The binder, a nanobody, covered a patch of Immunity protein 8, from a polymorphic toxin system of Actinomycetes, where a proline-rich loop lay beside a stretch of short helices bearing both acidic and hydrophobic side chains. Every structure and effect described here came from computational prediction, and none was confirmed by experiment.

Target sequence: MINGGRAALKSLDLDPDPSTLPGDPSEFALIARMIVGPPDSPGEESFDVTVCSPEWLAKTCREVGGIYNARHHVVVRVEDFDVRKLRAWLAARVNEVEADTWSEIGERLGRVGYWEFEDYRT

Starting nanobody: DVQLQASGGGSVQAGGSLRLSCVASQNINSFFFMGWYRQVPGSQRERVALISKDGASYAGSVEGRFTISRDNAKNSIYLQMNNLKPEDSAVYYCRAVDDGSYWGQGTQVTVSS

Residues were numbered sequentially along each chain, without an antibody scheme. At the start, the binder's CDR2 lay along the target loop from Pro22 to Ser26, CDR3 followed the target from Val78 to Arg84, and CDR1 bridged the two regions. Framework Arg47 formed salt bridges with target Glu55 and Glu79. Each variant was built on and compared with the reference, the best design up to that point.

The first variant changed Ser101 to Leu in CDR3, where the serine had rested against target Asp82. Owing to this mutation, the complex was predicted to weaken greatly. The binder could no longer be placed reliably, perhaps because a larger, greasy side chain fitted poorly beside an acidic residue.

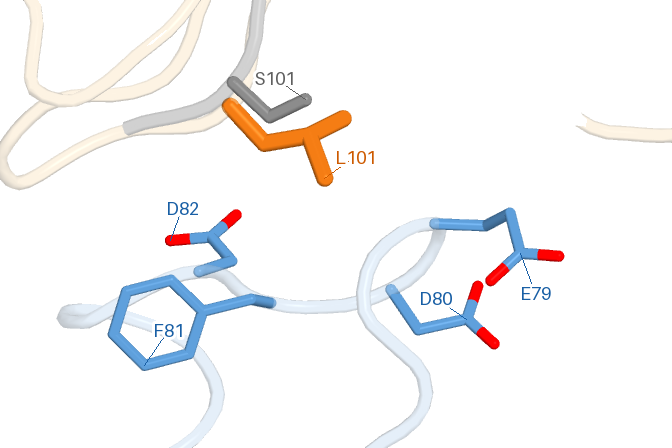
Ser101 to Leu near target Glu79, Asp80, Phe81 and Asp82, with the old side chain gray, the new one orange and target residues blue. Dashes in these pictures mark polar contacts in a single prediction; the text goes by what most predictions agree on, which may be fewer bonds.

In CDR2, Ser57, which hydrogen-bonded to target Asp24, was changed to Val. The binder with Val57 was predicted to underperform the reference by a wide margin. Its position on the target became uncertain. Valine probably set a nonpolar branch against the carboxylate while offering it no hydrogen bond.

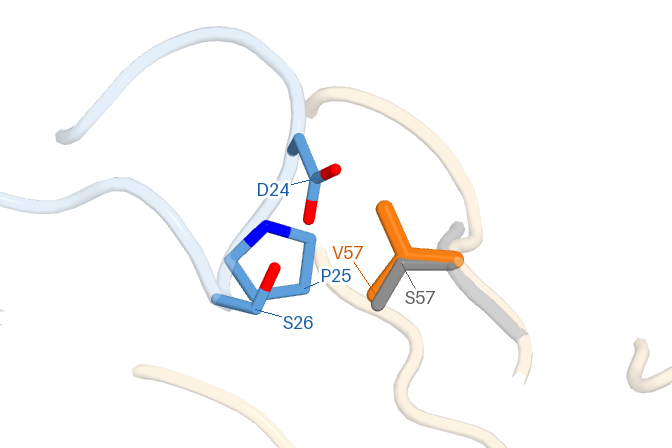
Ser57 to Val, laid onto the reference pose, with target Asp24, Pro25 and Ser26.

Ile51 to Met in CDR2 was paired with Ser101 to Arg. The isoleucine had only grazed target Pro25, and the serine lay against target Asp82. The computed call was much worse, and no dependable binding mode emerged. Arginine might seem suited to an acidic neighbour, but its bulk could have been a problem, although Met51 may also have contributed.

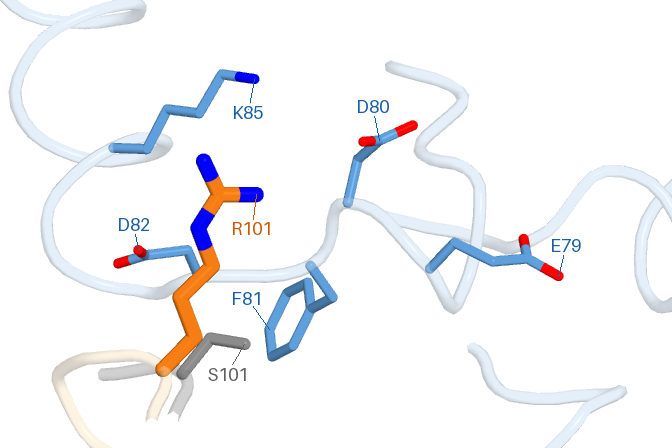
Ser101 to Arg among target Glu79, Asp80, Phe81, Asp82 and Lys85.

Another variant combined Phe32 to Met in CDR1 with Ser52 to Asn in CDR2. Phe32 had covered target Pro18, Ser19 and Phe81, while Ser52 touched Pro25 and bonded to the Gly23 backbone. The pair left the nanobody about as good a binder in the prediction, and the reference stayed. Met32 kept Pro18 and Phe81 and traded Ser19 for Leu21 and Phe28, while Asn52 reproduced the serine's contacts. Flexible methionine plausibly covered enough hydrophobic surface to stand in for the ring.

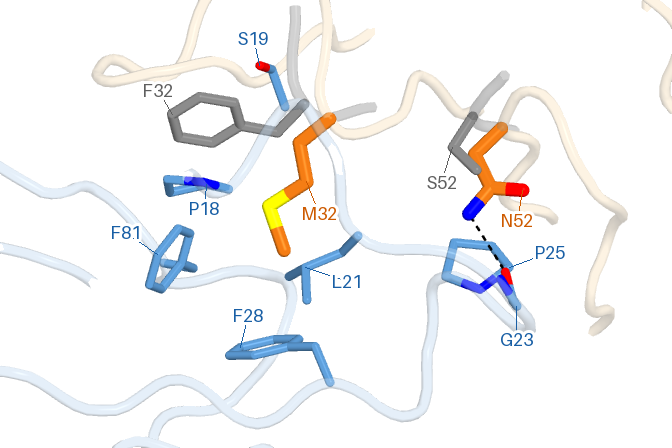
Phe32 to Met and Ser52 to Asn, with target Pro18, Ser19, Leu21, Gly23, Pro25, Phe28 and Phe81.

Ser57, the partner of target Asp24, was next changed to Thr. With this mutation the modelled complex held about as before, and the serine was retained. Thr57 preserved the hydrogen bond and also leaned on Asp24. Since threonine is shaped like valine, a branched side chain seemed acceptable here provided it carried a hydroxyl.

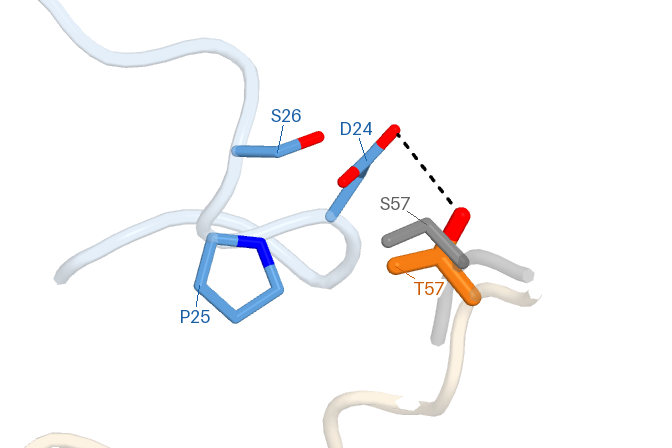
Ser57 to Thr beside target Asp24, Pro25 and Ser26.

Asp54 to Ser in CDR2 came together with Asp99 to Tyr in CDR3. Asp54 had rested on target Pro22, and Asp99 had made main-chain hydrogen bonds with target Val83 and Arg84. The binder with both mutations was predicted to outbind the reference and replaced it. Ser54 added a bond to the target's Leu21 backbone, and Tyr99 kept the main-chain pairing while laying its side chain on Val83. Shedding negative charge near an acidic surface may have helped too, but the mutations' shares could not be separated.

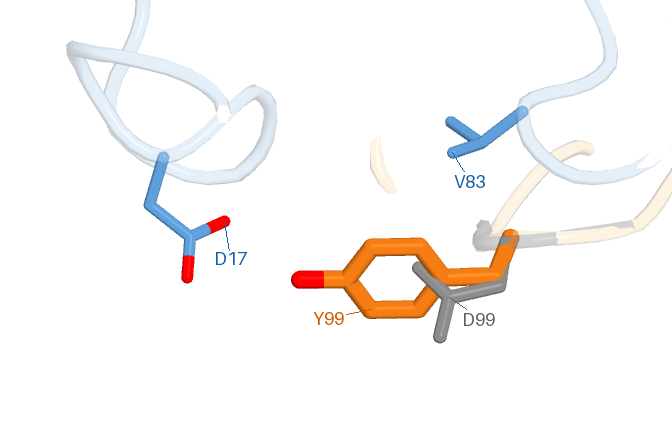
Asp99 to Tyr with target Asp17 and Val83.

Ser57 to His was then combined with Val97 to Leu and Gly100 to Gln, both in CDR3. Ser57 had bonded to target Asp24, whereas Val97 only brushed Phe81 and Gly100 skirted Asp82 and Arg84. The predicted verdict was worse. His57 touched Asp24 and Ser26 without hydrogen bonding, Leu97 settled against Phe81, and Gln100 remained peripheral. The binder's Tyr99 also lost its bond to target Arg84. The extra bulk may not have repaid the lost polar contacts.

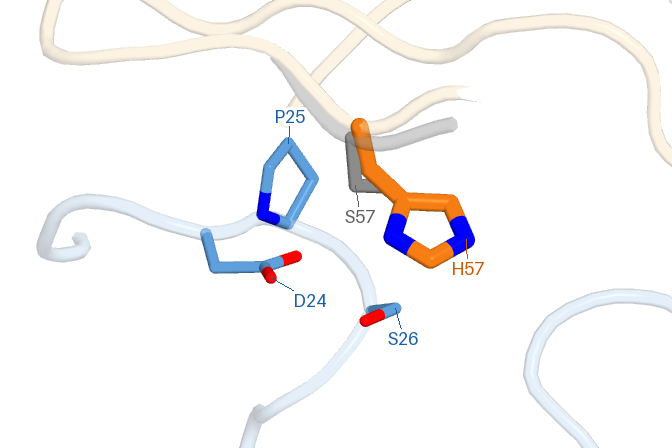
Ser57 to His beside target Asp24, Pro25 and Ser26.

Phe32, spanning target Pro18, Ser19 and Phe81, was changed to Ile on its own. This left the nanobody a weaker predicted binder. Ile32 retained only Pro18, suggesting that a short, branched side chain lacked the reach toward Phe81 that phenylalanine and methionine had.

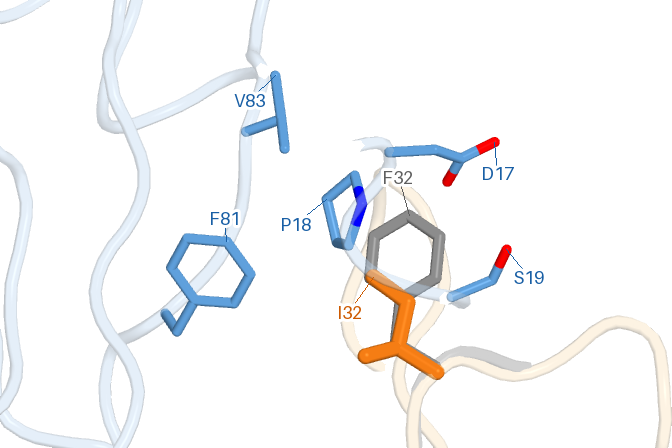
Phe32 to Ile with target Asp17, Pro18, Ser19, Phe81 and Val83.

Tyr99, which lay on target Val83 and paired with the backbone of Val83 and Arg84, was changed to Arg. As a result, the complex was expected to weaken. Arg99 formed a salt bridge with target Asp17 and still held Val83, but the Arg84 bond disappeared, as did the one from binder Ser54 to target Leu21. An exposed salt bridge often yields little because both charges are already well hydrated, and this one apparently did not make up for the ring.

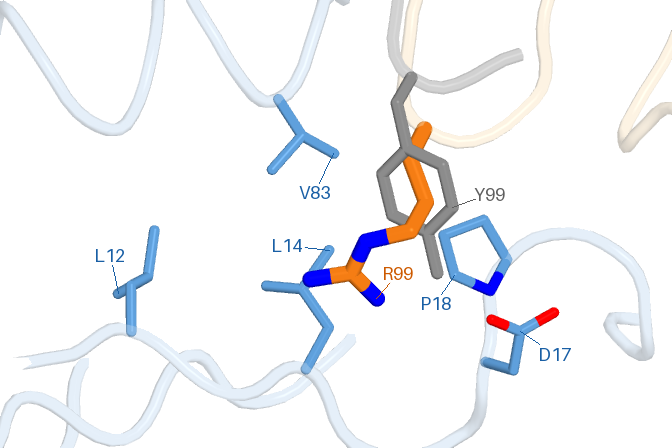
Tyr99 to Arg with target Leu12, Leu14, Asp17, Pro18 and Val83.

Gly55 in CDR2, at the fringe of target Gly23 and Pro25, was changed to Asp. The binder with Asp55 roughly matched the reference in the prediction and was not carried forward. The aspartate met target Gly23 and Asp24, while the neighbouring binder Ser54 let go of Leu21 and Pro22. Gains and losses seemed to cancel.

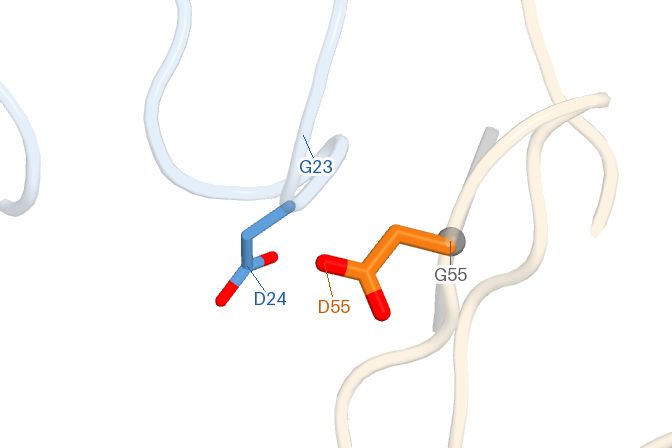
Gly55 to Asp next to target Gly23 and Asp24.

One variant brought together Ser52 to Thr, Ser54 to Asp and Tyr99 to Leu. Ser52 had touched target Pro25, Ser54 had engaged Leu21 and Pro22, and Tyr99 had held Val83 and Arg84. The modelled call was far worse. Thr52 kept Pro25, but Asp54 made only glancing contact with the target loop, and Leu99 held Val83 without bonding to Arg84. Undoing both earlier gains at once probably accounted for some of the drop, with an unknown contribution from Thr52.

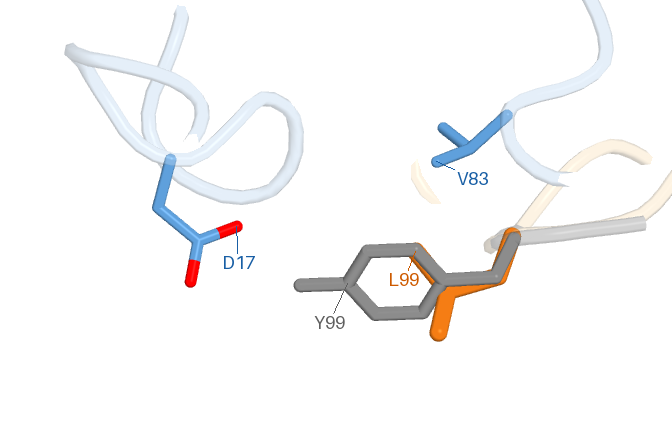
Tyr99 to Leu with target Asp17 and Val83.

Asp98 in CDR3, which scarcely reached target Val83, was changed to Gly. The mutation left the nanobody a stronger predicted binder, and this became the reference. Gly98 itself made little contact. Elsewhere, binder Lys53 and Ser54 gained bonds to the target backbone at Ser19 and Gly23 respectively, and Val97 closed on Phe81, although Tyr99 lost its Arg84 bond. The benefit was probably indirect, from removing an unpartnered negative charge or letting CDR3 relax.

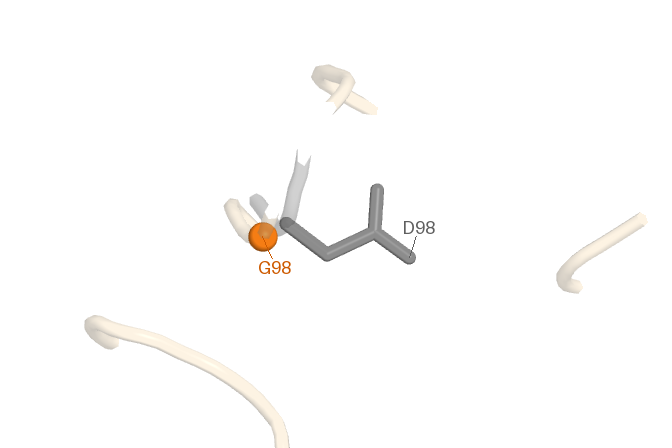
Asp98 to Gly, with no target residue close enough to be drawn.

Ser52, resting on target Pro25, was also changed to Gly. Owing to this mutation, the computed complex weakened. Gly52 hardly reached Pro25, and binder Lys53 and Ser54 lost their hold on target Ser19, Leu21 and Pro22. The serine side chain may have helped keep CDR2 aligned with the target loop.

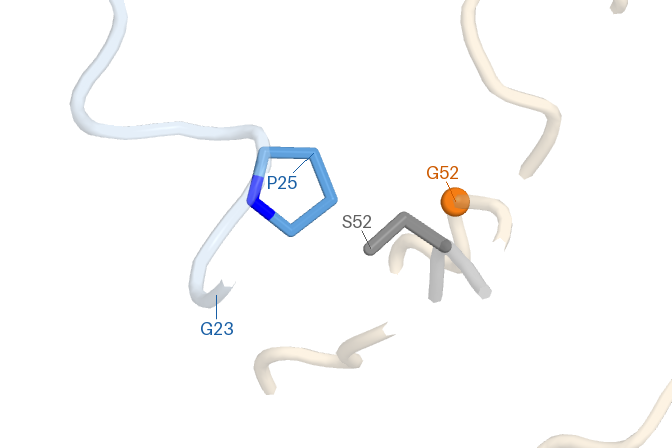
Ser52 to Gly near target Gly23 and Pro25.

Val97, which sat against target Phe81, was changed to Thr. The binder with Thr97 was expected to outbind the reference and took its place. Thr97 hydrogen-bonded to the Phe81 backbone and touched Glu79. Binder Phe33 gained target Phe28 and Phe81, and framework Tyr37 bonded to Glu79, though some CDR2 contacts slipped. Threonine likely suited the site by keeping valine's shape while adding a polar group for the target's main chain.

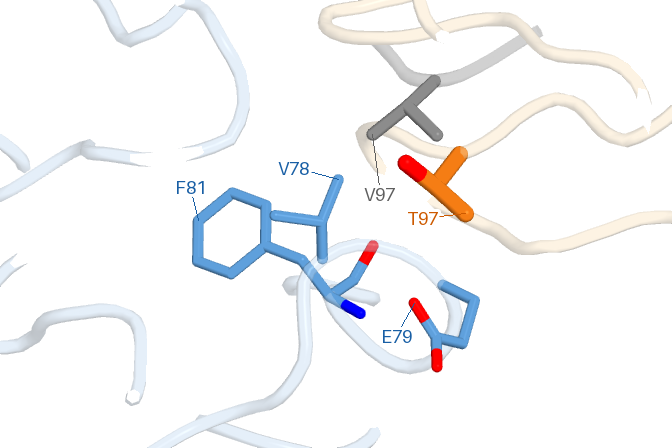
Val97 to Thr with target Val78, Glu79 and Phe81.

Phe33 to Trp in CDR1 was combined with Ile51 to Arg and Ser57 to Gly. Phe33 had sat among target Pro25, Phe28, Val78 and Phe81, Ile51 had skimmed Pro25, and Ser57 had touched Pro25 and bonded to Asp24 and Ser26. The predicted call was better, and all three mutations passed into the reference. Trp33 kept the old contacts, extended to Pro18 and Leu21, and hydrogen-bonded to the Pro18 backbone. Arg51 and Gly57 made little contact, so the serine's bonds were dispensable in this setting. The larger indole filling the hydrophobic patch was a plausible explanation, but no variant isolated it.

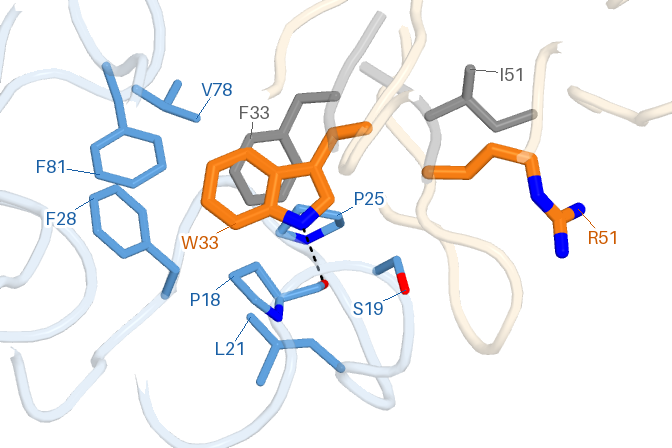
Phe33 to Trp and Ile51 to Arg, with target Pro18, Ser19, Leu21, Pro25, Phe28, Val78 and Phe81.

In CDR2, Leu50 to Phe was paired with Arg51 to Met. Leu50 had nestled against target Pro25, Ser26 and Val78, while Arg51 was only marginally near Pro25. The pair left the nanobody a much weaker predicted binder, with no trustworthy placement on the target. Phenylalanine may have overfilled the leucine's space, although Met51 had also appeared in an earlier variant that fared badly.

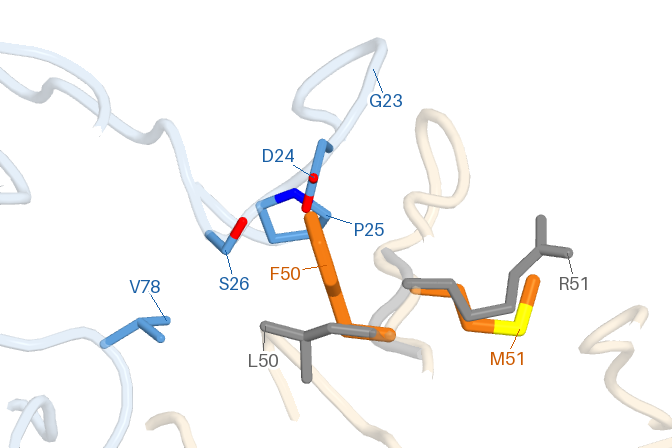
Leu50 to Phe and Arg51 to Met, laid onto the reference pose, with target Gly23, Asp24, Pro25, Ser26 and Val78.

Phe32 to Leu, Ser54 to Trp and Tyr99 to Phe were introduced together. Phe32 by then covered target Leu14, Pro18, Ser19, Phe81 and Val83, Ser54 bonded to the Thr20 backbone, and Tyr99 paired with Val83 and Arg84. With these mutations, the complex was predicted to weaken sharply. Leu32 fell short of Leu14 and Val83, Trp54 stayed on Thr20 but bonded to Ser19 instead, and Phe99 touched Val83 without the main-chain pairing. Binder Tyr37 also lost its bond to target Glu79. The damage seemed spread across the interface.

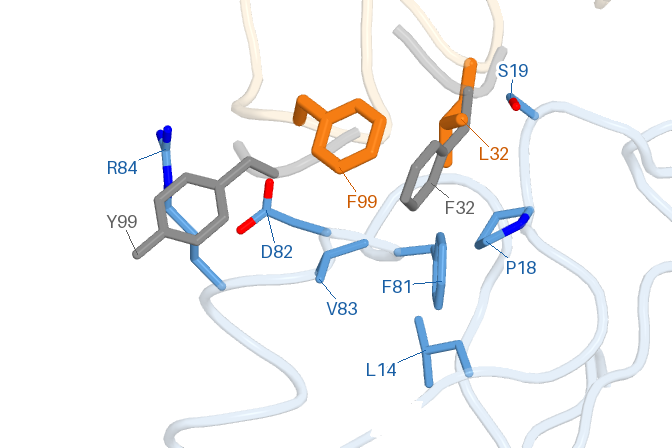
Phe32 to Leu and Tyr99 to Phe, with target Leu14, Pro18, Ser19, Phe81, Asp82, Val83 and Arg84.

Phe32 to Leu was also tried with Gly98 to Trp and Ser101 to Arg. Phe32 had spanned the patch from target Leu14 to Val83, Gly98 had paired with the Val83 backbone, and Ser101 had lain against Asp82 and bonded to it. This binder was predicted to fall far behind the reference. Leu32 again missed Leu14 and Val83, Trp98 lost the pairing, and Arg101 left Asp82 for a salt bridge with Asp80. Binder Arg95 lost its bonds to the target's Val78 and Phe81 backbone, as did Thr97 to Phe81. Bulky side chains may have prised CDR3 away from the target's main chain.

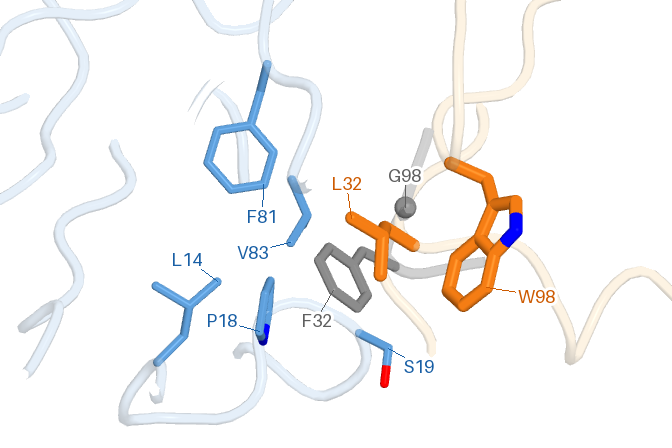
Phe32 to Leu and Gly98 to Trp, with target Leu14, Pro18, Ser19, Phe81 and Val83.

Leu50 to Met was combined with Ala56 to Pro in CDR2. Leu50 had contacted target Pro25, Ser26 and Val78, and Ala56 had made a main-chain hydrogen bond with target Gly23. The computed verdict was much worse, and the binder's position could not be established. Proline has no amide hydrogen and restricts the backbone, so it may have disrupted the pairing with Gly23, though Met50 could share the blame.

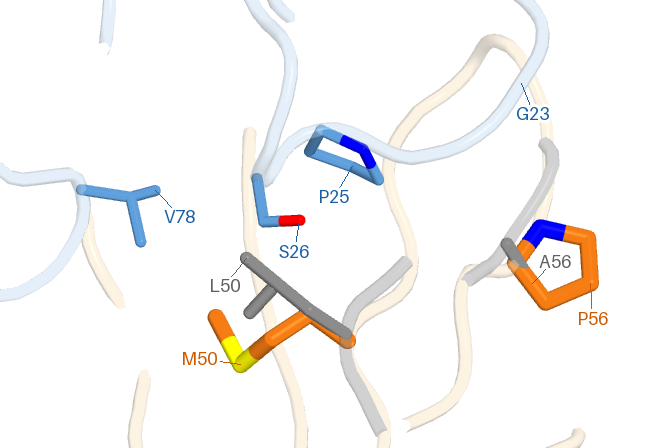
Leu50 to Met and Ala56 to Pro, laid onto the reference pose, with target Gly23, Pro25, Ser26 and Val78.

The best design overall carried Phe33 to Trp, Ile51 to Arg, Asp54 to Ser, Ser57 to Gly, Val97 to Thr, Asp98 to Gly and Asp99 to Tyr. It was predicted to bind far better than the starting nanobody, and its interface was modelled with confidence.

Final nanobody: DVQLQASGGGSVQAGGSLRLSCVASQNINSFFWMGWYRQVPGSQRERVALRSKSGAGYAGSVEGRFTISRDNAKNSIYLQMNNLKPEDSAVYYCRATGYGSYWGQGTQVTVSS

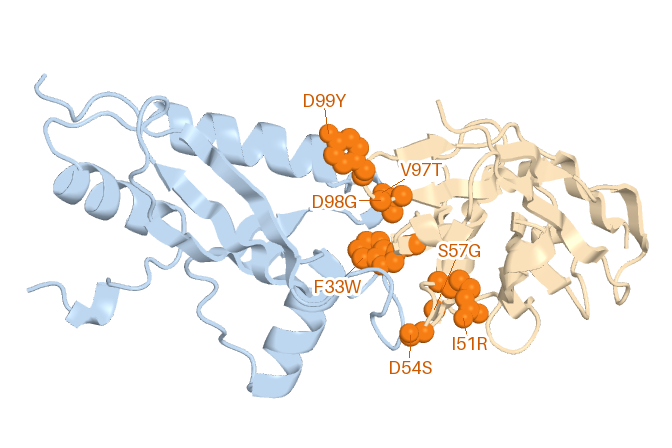
The whole final complex, with the target pale blue, the binder pale orange and the side chains that differ from the start as orange spheres.

Against this target, the predictions favored large aromatic residues in CDR1, with Phe32 and Trp33 covering the hydrophobic patch around target Pro18, Leu21, Phe28 and Phe81. Beside them, the binder's Leu50 sat on target Pro25 and Val78, while Tyr37, Arg47 and Arg95 surrounded target Glu79. These last four binder residues were present from the start, and none was varied alone.

Much of the remaining interface consisted of hydrogen bonds to the target's backbone. In CDR2 the predictions favored serines at 52 and 54, with glycine or a small hydroxyl-bearing residue at 57. In CDR3 they favored Thr97, Gly98, Tyr99 and Ser101, which lay close along target Phe81 to Arg84.

The predictions disfavored isoleucine at binder position 32, glycine at 52, valine at 57, leucine at 101 and aspartate at 98. With less certainty, they also counselled against leucine at 32, aspartates at 54 and 99, proline at 56, bulk at 98 and replacing Leu50. Although the target surface was acidic, the variants that gained salt bridges through arginine at 99 or 101 were predicted to bind less well, so close fit and backbone pairing appeared to matter more than added positive charge.